# Nanobody variants against an Asticcacaulis plasmid stabilization protein

The nanobody (VHH) covered a mostly helical surface of a plasmid stabilization protein from an unclassified Asticcacaulis. This surface had an acidic patch, an arginine-rich patch and nonpolar side chains between them. All structures and outcomes described here came from computation, not experiment.

Target sequence (possibly one domain of the protein): MRVSLSAQAETSLEQIGDYIAQDSPRQAMIFIRKLRKAALALGNHPKAYPLIPRYEKYGHRRKPYGSYVIIYTVDGDHVVIDAILHSAQDYEILLFPNA

Starting binder: EVQLVESGGGVVQPGGSLRLSCAASGSTFSVYITAWYRQAPGKQRELVALIIGKRPIYSADSVKGRFTISRVNAKDTVYLQMNSLRPEDTALYYCYMDILSGGTEDDYWGQGTLVTVSS

Folding the sequences together gives this model.
């Protein structure tokens, strides 16, 4: 199944890379490469991770990855990576501000 | 198959400028991480500048303020603008790309372009 990153997800990866690169640009490259690969691999098993509890009707799923979480949806014949967030963030407010 | 081709190297006097370019050739692919590295004689290869996505996120302290990495979105070409060149910038400069093609993600390196800064 085809996987694409939203503009928000691309911005998230850039910001995470920028944060890590303040300490180690080499580790930023390694981590971002692995994180992006993990997100793209969702096309192999798109429904393997659960819908966000109490917001199931919106169709967002979450995959943990270290201190981060990959938020994605399955849209017909492809996977959209909606956001990549730090696991300590309040996902409900960020994803569903008007719910 | 993807090939990286660097150009723009040469001999320049101290204080001069050069612009290196790196073009990725091939059919359908996407490039997410791009970088320039350099290796001076007798030294280890070092990271000079780095783009993740569309954002330049790192430049080595030794080149900060003098070198600028950039990428053209409509083309798979990465540039390194080098200003105020010094003799210690003399090195073989390599481009690096992390390229996704046909569902496979791999490291790609150019063969290098030589920059010589001498009076």
């Amino acid at each position: 199944m085809r996987v694409s990153l939203s503009a928000q997800a691309e911005t998230s990866l850039e910001q995470i890379g920028d944060y890590i690169a303040q300490d180690s640009p080499r580790q930023a490259m390694i981590f971002i490469r692995k994180l992006r690969k993990a997100a793209l691999a969702l096309g192999n098993h798109p429904k393997a991770y659960p819908l966000i509890p109490r917001y199931e009707k919106y169709g967002h799923r979450r995959k943990p990855y270290g201190s981060y979480v990959i938020i994605y949806t399955v849209d017909g014949d492809h996977v959209v990576i909606d956001a990549i967030l730090h696991s300590a963030q309040d996902y409900e407010i960020l994803l569903f501000p008007n719910a | 198959e993807v090939q990286l081709v660097e150009s723009g190297g040469g001999v320049v006097q101290p204080g001069g400028s050069l612009r290196l370019s790196c073009a990725a050739s091939g059919s359908t692919f996407s490039v997410y991480i791009t970088a320039w590295y350099r290796q001076a004689p007798g030294k280890q290869r070092e990271l000079v500048a780095l783009i993740i996505g569309k954002r330049p996120i790192y430049s080595a302290d030794s080149v900060k303020g003098r070198f600028t990495i950039s990428r053209v979105n409509a083309k798979d070409t990465v540039y390194l603008q080098m200003n105020s060149l010094r003799p210690e910038d003399t090195a073989l400069y390599y481009c690096y790309m992390d390229i996704l093609s046909g569902g496979t993600e791999d490291d790609y390196w150019g063969q290098g372009t030589l920059v010589t800064v001498s009076s």

Numbering runs sequentially along each chain and follows no antibody scheme. At the start, the binder's CDR1 lay against target L13, I32, R33 and R36, while CDR2 reached from target E14 and D18 to P25, M29 and I32. CDR3 touched target M29 and formed salt bridges with R33 and R36. Every swap was in the binder, and each mutant was compared with the parent, the best design up to that point.

1. Under Y32->F, the interface was predicted to become much stronger. This CDR1 ring kept its contacts with target L13, I32 and R36 and added E10. Removing the hydroxyl probably let it settle more comfortably against the nonpolar L13 and I32. The mutant became the parent.

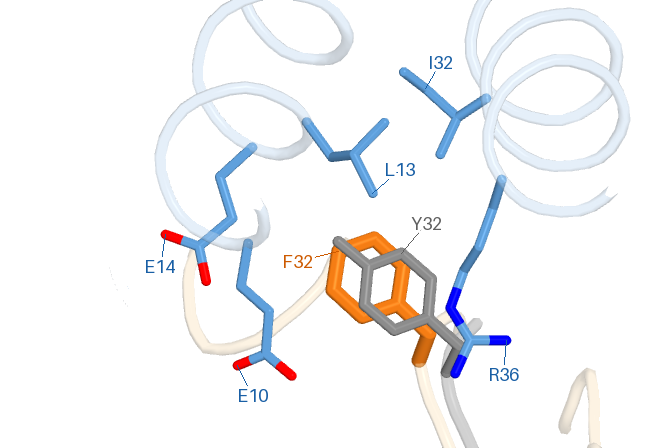
Y32->F beside target E10, L13, E14, I32 and R36, with the old side chain gray, the new one orange and target residues blue. Here and below, any dashes link polar atoms that lie close in one sampled model; a bond that most other predictions lack is treated as absent in the text.

2. As far as predicted binding went, S30->D/D107->E was beneficial. In CDR1, S30 had only grazed target R36, whereas D30 formed a salt bridge with it. In CDR3, the longer E107 rested against target R33 without the bridge D107 had made. The new charge pair was a plausible source of the gain, though neither swap was tried alone. Both were carried forward.

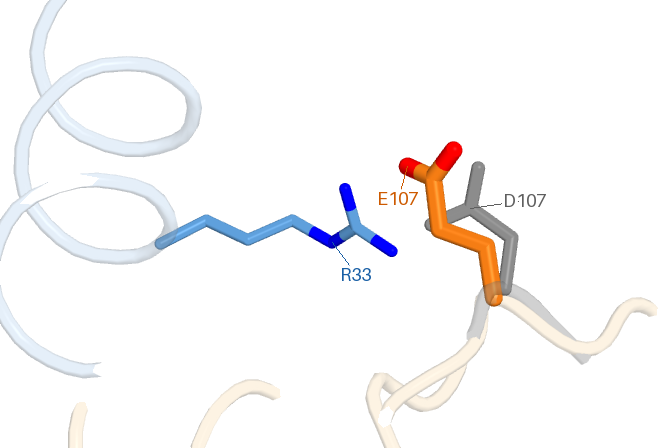
D107->E beside target R33.

3. The expectation for K54->R/L100->Y was that it left binding essentially unchanged. R54 in CDR2 kept the backbone hydrogen bond to target E14 and added a salt bridge. Y100 in CDR3 leaned on target L40, where leucine had only brushed R36 and L40. The extra contacts brought no clear benefit, and the parent stayed.

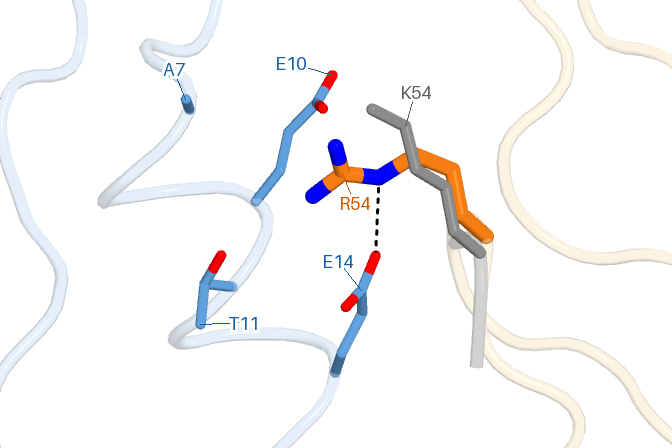
K54->R near target A7, E10, T11 and E14.

4. For L100->Y alone, the computed verdict was inconsequential. The ring again reached target L40, while binder D30 came close to the like-charged target E10. Taken with the previous mutant, this suggested that neither Y100 nor R54 added much to this parent. The swap was not kept.

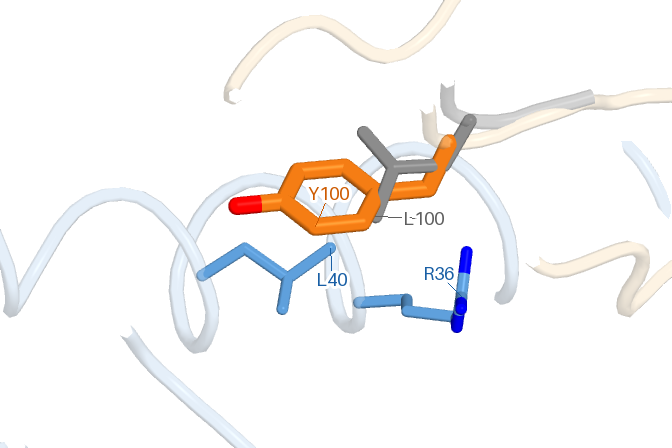
L100->Y beside target R36 and L40.

5. Under R55->G/D98->T, the modelled interface became far weaker. R55 in CDR2 had lain along target E14 and D18 and bridged to D18, but glycine hardly reached either. T98 in CDR3 still touched target R33 but had no charge to pair with it. Binder E107 picked up a bridge to R33, apparently too little to offset the two lost. The parent was retained.

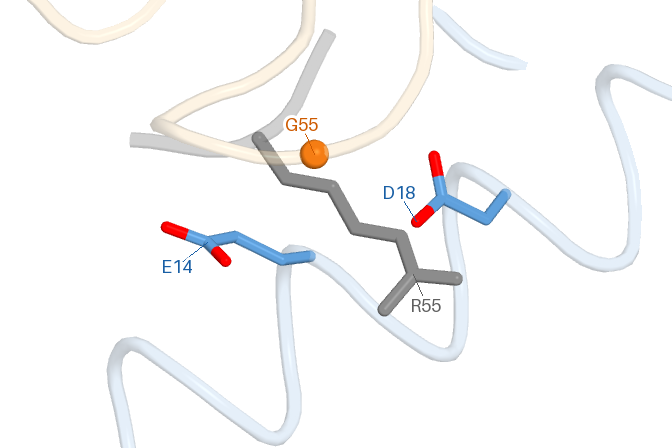
R55->G beside target E14 and D18.

6. In terms of predicted binding, I57->T was neutral. The CDR2 isoleucine had rested on target D18, while threonine only skimmed G17, D18 and A21. Binder I52 gained target A28, and binder R55 lost its contacts with E14 and D18, salt bridge included. The contacts did not explain why this cost so little. The parent stayed.

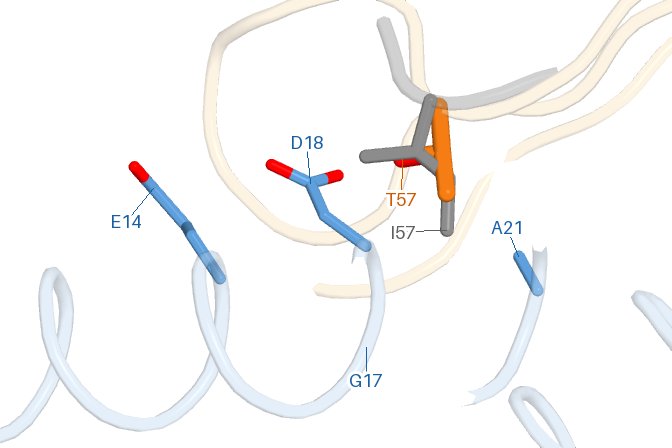
I57->T near target E14, G17, D18 and A21.

7. I52->Y/K54->G/L100->R was expected to weaken binding severely, and the complex could not be modelled with confidence. In the parent, I52 had fitted against target G17 and I32, the K54 backbone had bonded to E14, and L100 had lain near R36. Crowding by tyrosine, a looser CDR2 or repulsion between arginines could each have contributed. The mutant was dropped.

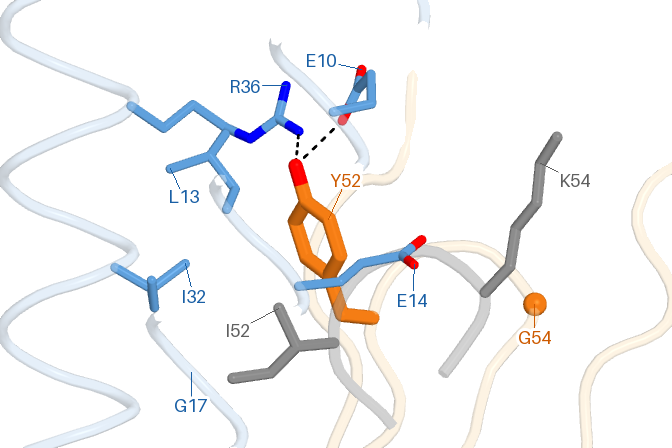
I52->Y/K54->G near target E10, L13, E14, G17, I32 and R36.

8. The computed verdict on D98->K was strongly detrimental, with no reliable binding arrangement found. D98 had sat against target R33 in a salt bridge. Lysine presumably turned that attraction into repulsion, and as a lone swap it pointed directly to the importance of this position. D98 was retained.

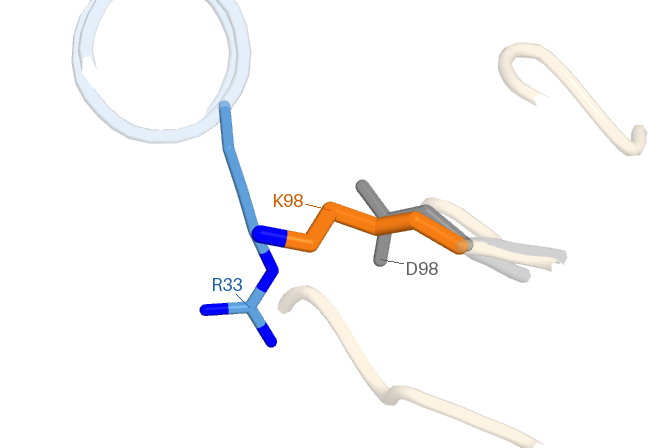
D98->K beside target R33, with the mutant laid onto the parent's pose.

9. Under Y96->H, the predicted interface became neither stronger nor weaker. The CDR3 tyrosine had covered target M29, whereas histidine made only glancing contact with R33. Elsewhere, binder L100 reached target L40 and binder E107 bridged to R33. The ring's contact with M29 seemed dispensable or readily offset. The parent was unchanged.

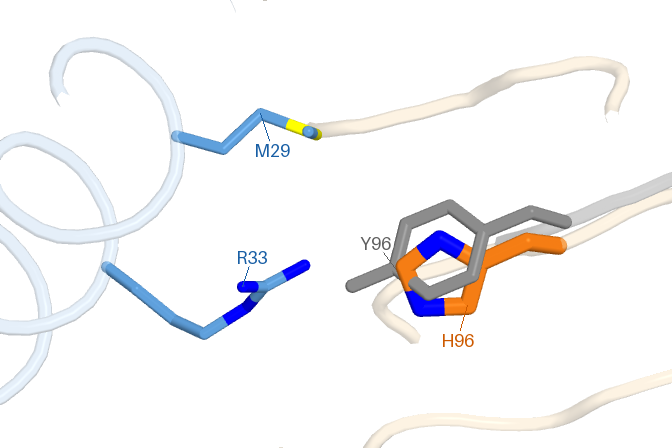
Y96->H near target M29 and R33.

10. For predicted binding, I52->W/E105->Y was detrimental. W52 spread across target E14, G17, A28, M29 and I32 and hydrogen-bonded to D18. Y105 in CDR3 gave up a salt bridge with target R36 to lie over R33, R36, K37 and L40. However, binder F32 lost target E10 and binder R55 lost E14, so the bulky rings may have displaced their neighbours. Neither swap was kept.

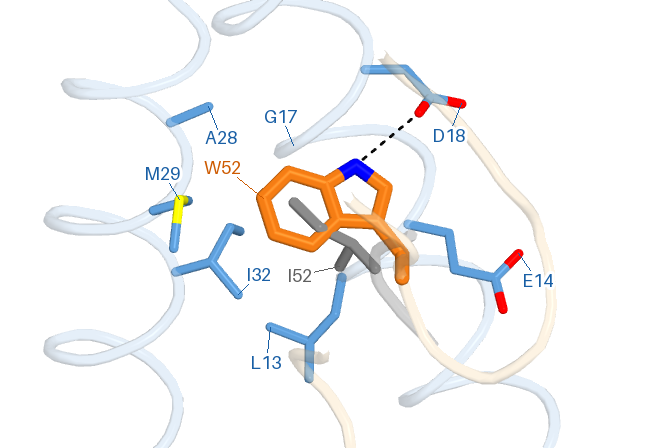
I52->W among target L13, E14, G17, D18, A28, M29 and I32.

11. Y58->I/L100->Y/E105->L was expected to strengthen binding. I58 in CDR2 largely withdrew from target P25, and Y100 met target L40. L105 traded the bridge to target R36 for contact with R33, K37 and L40, plausibly because leucine suits both L40 and the hydrocarbon stems of basic side chains. Since L100->Y alone had been neutral, the gain probably required at least one of the other swaps. All three entered the new parent.

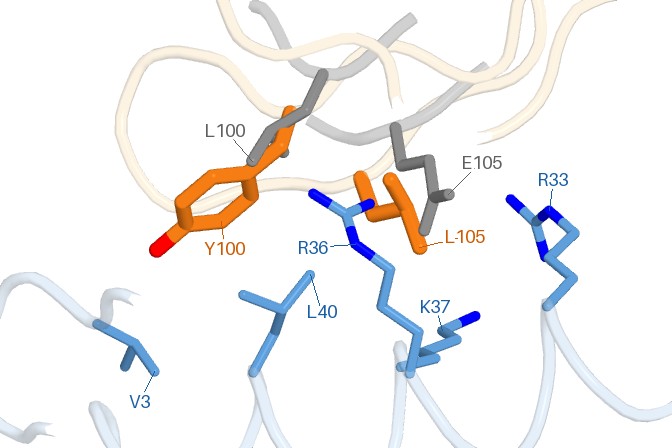
L100->Y/E105->L near target V3, R33, R36, K37 and L40.

12. For I52->M/R55->K/Y100->D, the computed verdict was heavily detrimental. M52 added target G17 and M29 to its contacts, and D100 exchanged target L40 for a salt bridge with R36. K55 merely touched target D18, where the parent's arginine had bridged to both E14 and D18. The binder's K54 backbone bond to E14 also disappeared, so a weakened hold on the acidic patch was a likely factor. The parent stayed.

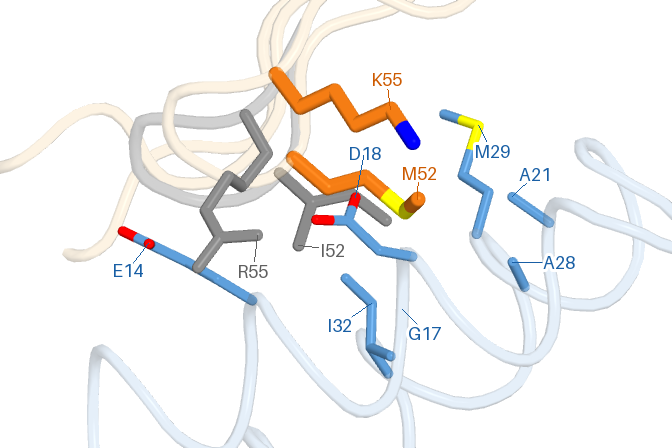
I52->M/R55->K near target E14, G17, D18, A21, A28, M29 and I32.

13. Under R55->D/P56->R/D106->Q, the interface was predicted to become much weaker. D55 replaced two salt bridges with a negative charge close to target E14. R56, unlike the proline, reached target E14 and D18 and bridged to D18, while position 106 remained marginal to target R33. Shifting the arginine one place along apparently could not make up for the charge reversal. The mutant was discarded.

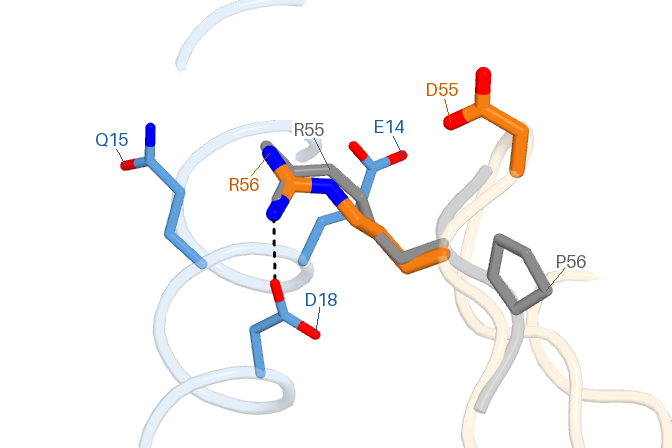
R55->D/P56->R beside target E14, Q15 and D18.

14. As far as modelled binding went, I33->S was detrimental. The CDR1 isoleucine had nestled against target M29, I32 and R33, and serine kept only M29. Binder D30 also lost its bridge to target R36, and binder F32 lost E10 and L13. This suggested that I33 both filled space and helped position the loop. It was retained.

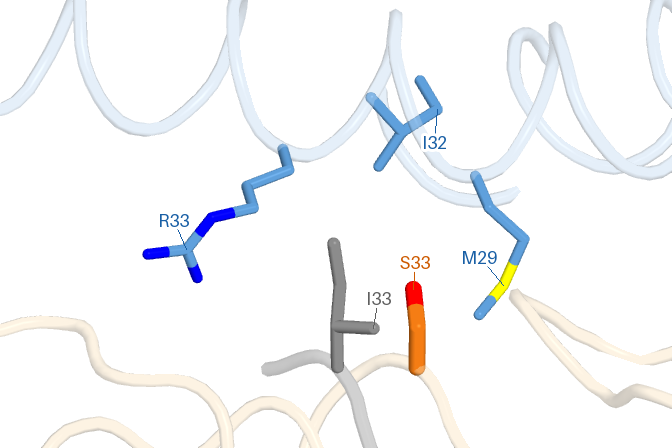
I33->S beside target M29, I32 and R33.

15. The prediction for R55->K/L105->F was weaker binding. K55 touched both target E14 and D18 but bridged only to D18, perhaps because its compact amine spans two acids less easily than arginine's broad guanidinium group. F105 kept target K37 and L40 but shifted from R33 to R36. Either change could have been responsible, and neither was kept.

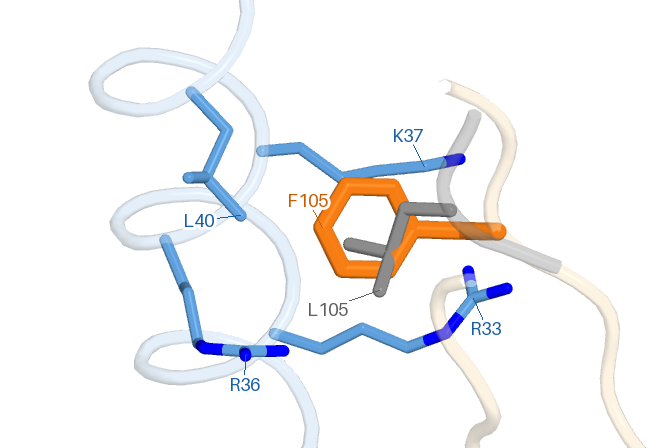
L105->F beside target R33, R36, K37 and L40.

16. The computed verdict on I33->T/Y96->Q/L105->R was strongly detrimental, and no dependable model of the complex emerged. The swaps made two nonpolar contacts with target M29 more polar and put a positive charge where leucine had met target R33, K37 and L40. Poorer packing and repulsion were both plausible but could not be separated. The parent stayed.

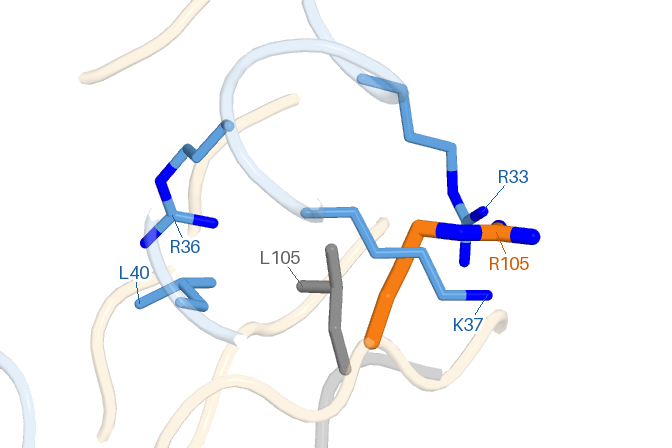
L105->R near target R33, R36, K37 and L40, with the mutant laid onto the parent's pose.

17. Under D98->Y/L105->D/D106->R, the modelled interface became far weaker. Y98 touched target R33 without the salt bridge, and R106 found no stable partner. D105 bridged to target R36, but binder D30 lost its own bridge there. The result was consistent with a need for an acid at 98, and the mutant was dropped.

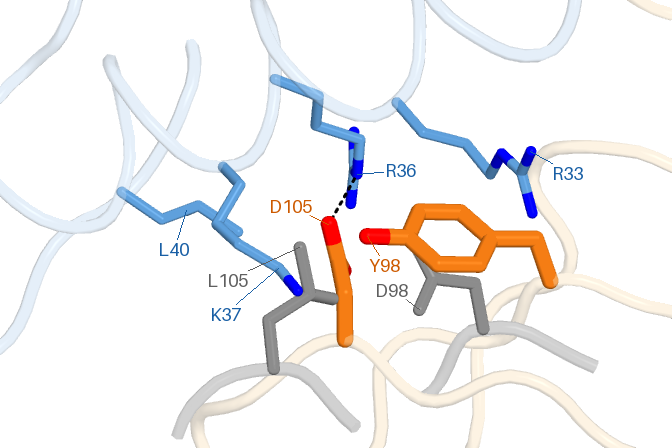
D98->Y/L105->D near target R33, R36, K37 and L40.

18. In terms of predicted binding, Y100->W/L105->D was detrimental. W100 met target L40 just as tyrosine had. D105 bridged to target R33 and touched K37 but left L40. The new charge pair may not have repaid the lost nonpolar contact, although the tryptophan could have shared the cost. The parent was retained.

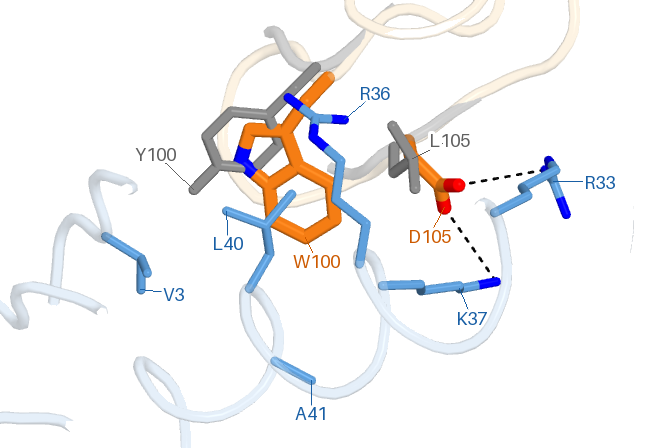
Y100->W/L105->D near target V3, R33, R36, K37, L40 and A41.

19. I52->Y/K54->I was expected to weaken binding sharply. I54 preserved the backbone bond to target E14. Y52 left target A28 and I32 for E14 and G17, making hydrogen bonds to G17 and D18. Meanwhile, binder D30 lost target R36 and binder F32 lost E10 and L13, suggesting that the ring unseated CDR1. Neither swap was kept.

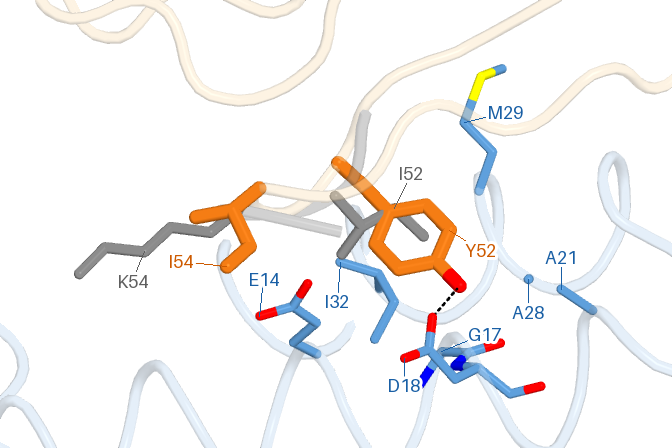
I52->Y/K54->I near target E14, G17, D18, A21, A28, M29 and I32.

The best design overall was mutant 11, which carried S30->D/Y32->F/Y58->I/L100->Y/E105->L/D107->E. Its interface was modelled with confidence, and it was predicted to bind far better than the starting nanobody.

Final binder: EVQLVESGGGVVQPGGSLRLSCAASGSTFDVFITAWYRQAPGKQRELVALIIGKRPIISADSVKGRFTISRVNAKDTVYLQMNSLRPEDTALYYCYMDIYSGGTLDEYWGQGTLVTVSS

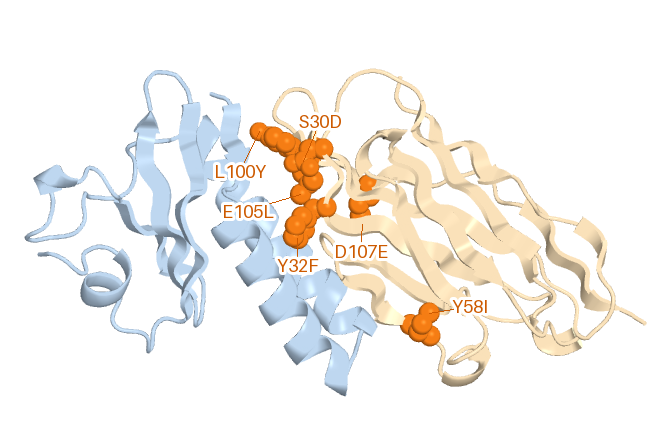
The whole final complex, with the target pale blue, the binder pale orange and side chains that differ from the start as orange spheres.

The predictions favored a nonpolar centre with matching charges on either side. Lone swaps gave the firmest evidence. They favored phenylalanine over tyrosine at binder 32, against target L13 and I32, and isoleucine over serine at 33, against target M29, I32 and R33. At 98, aspartate paired with target R33, and every mutant lacking it fared far worse.

Combined swaps gave more tentative support to acids at binder 30 and 107, facing target R36 and R33, and to leucine at 105, across target R33, K37 and L40. They also favored isoleucine at 52, against target A28 and I32, and arginine at 55, facing target E14 and D18, although mutant 6 lost the arginine's contacts at no clear cost. Binder positions 57, 96 and 100 each tolerated the lone swap tried there.

The predictions argued against positive charge facing target R33, negative charge at binder 55, small polar residues at 33 and bulky rings at 52. Extra salt bridges or hydrogen bonds were no guarantee of a predicted gain, particularly when CDR1 lost contacts at the same time.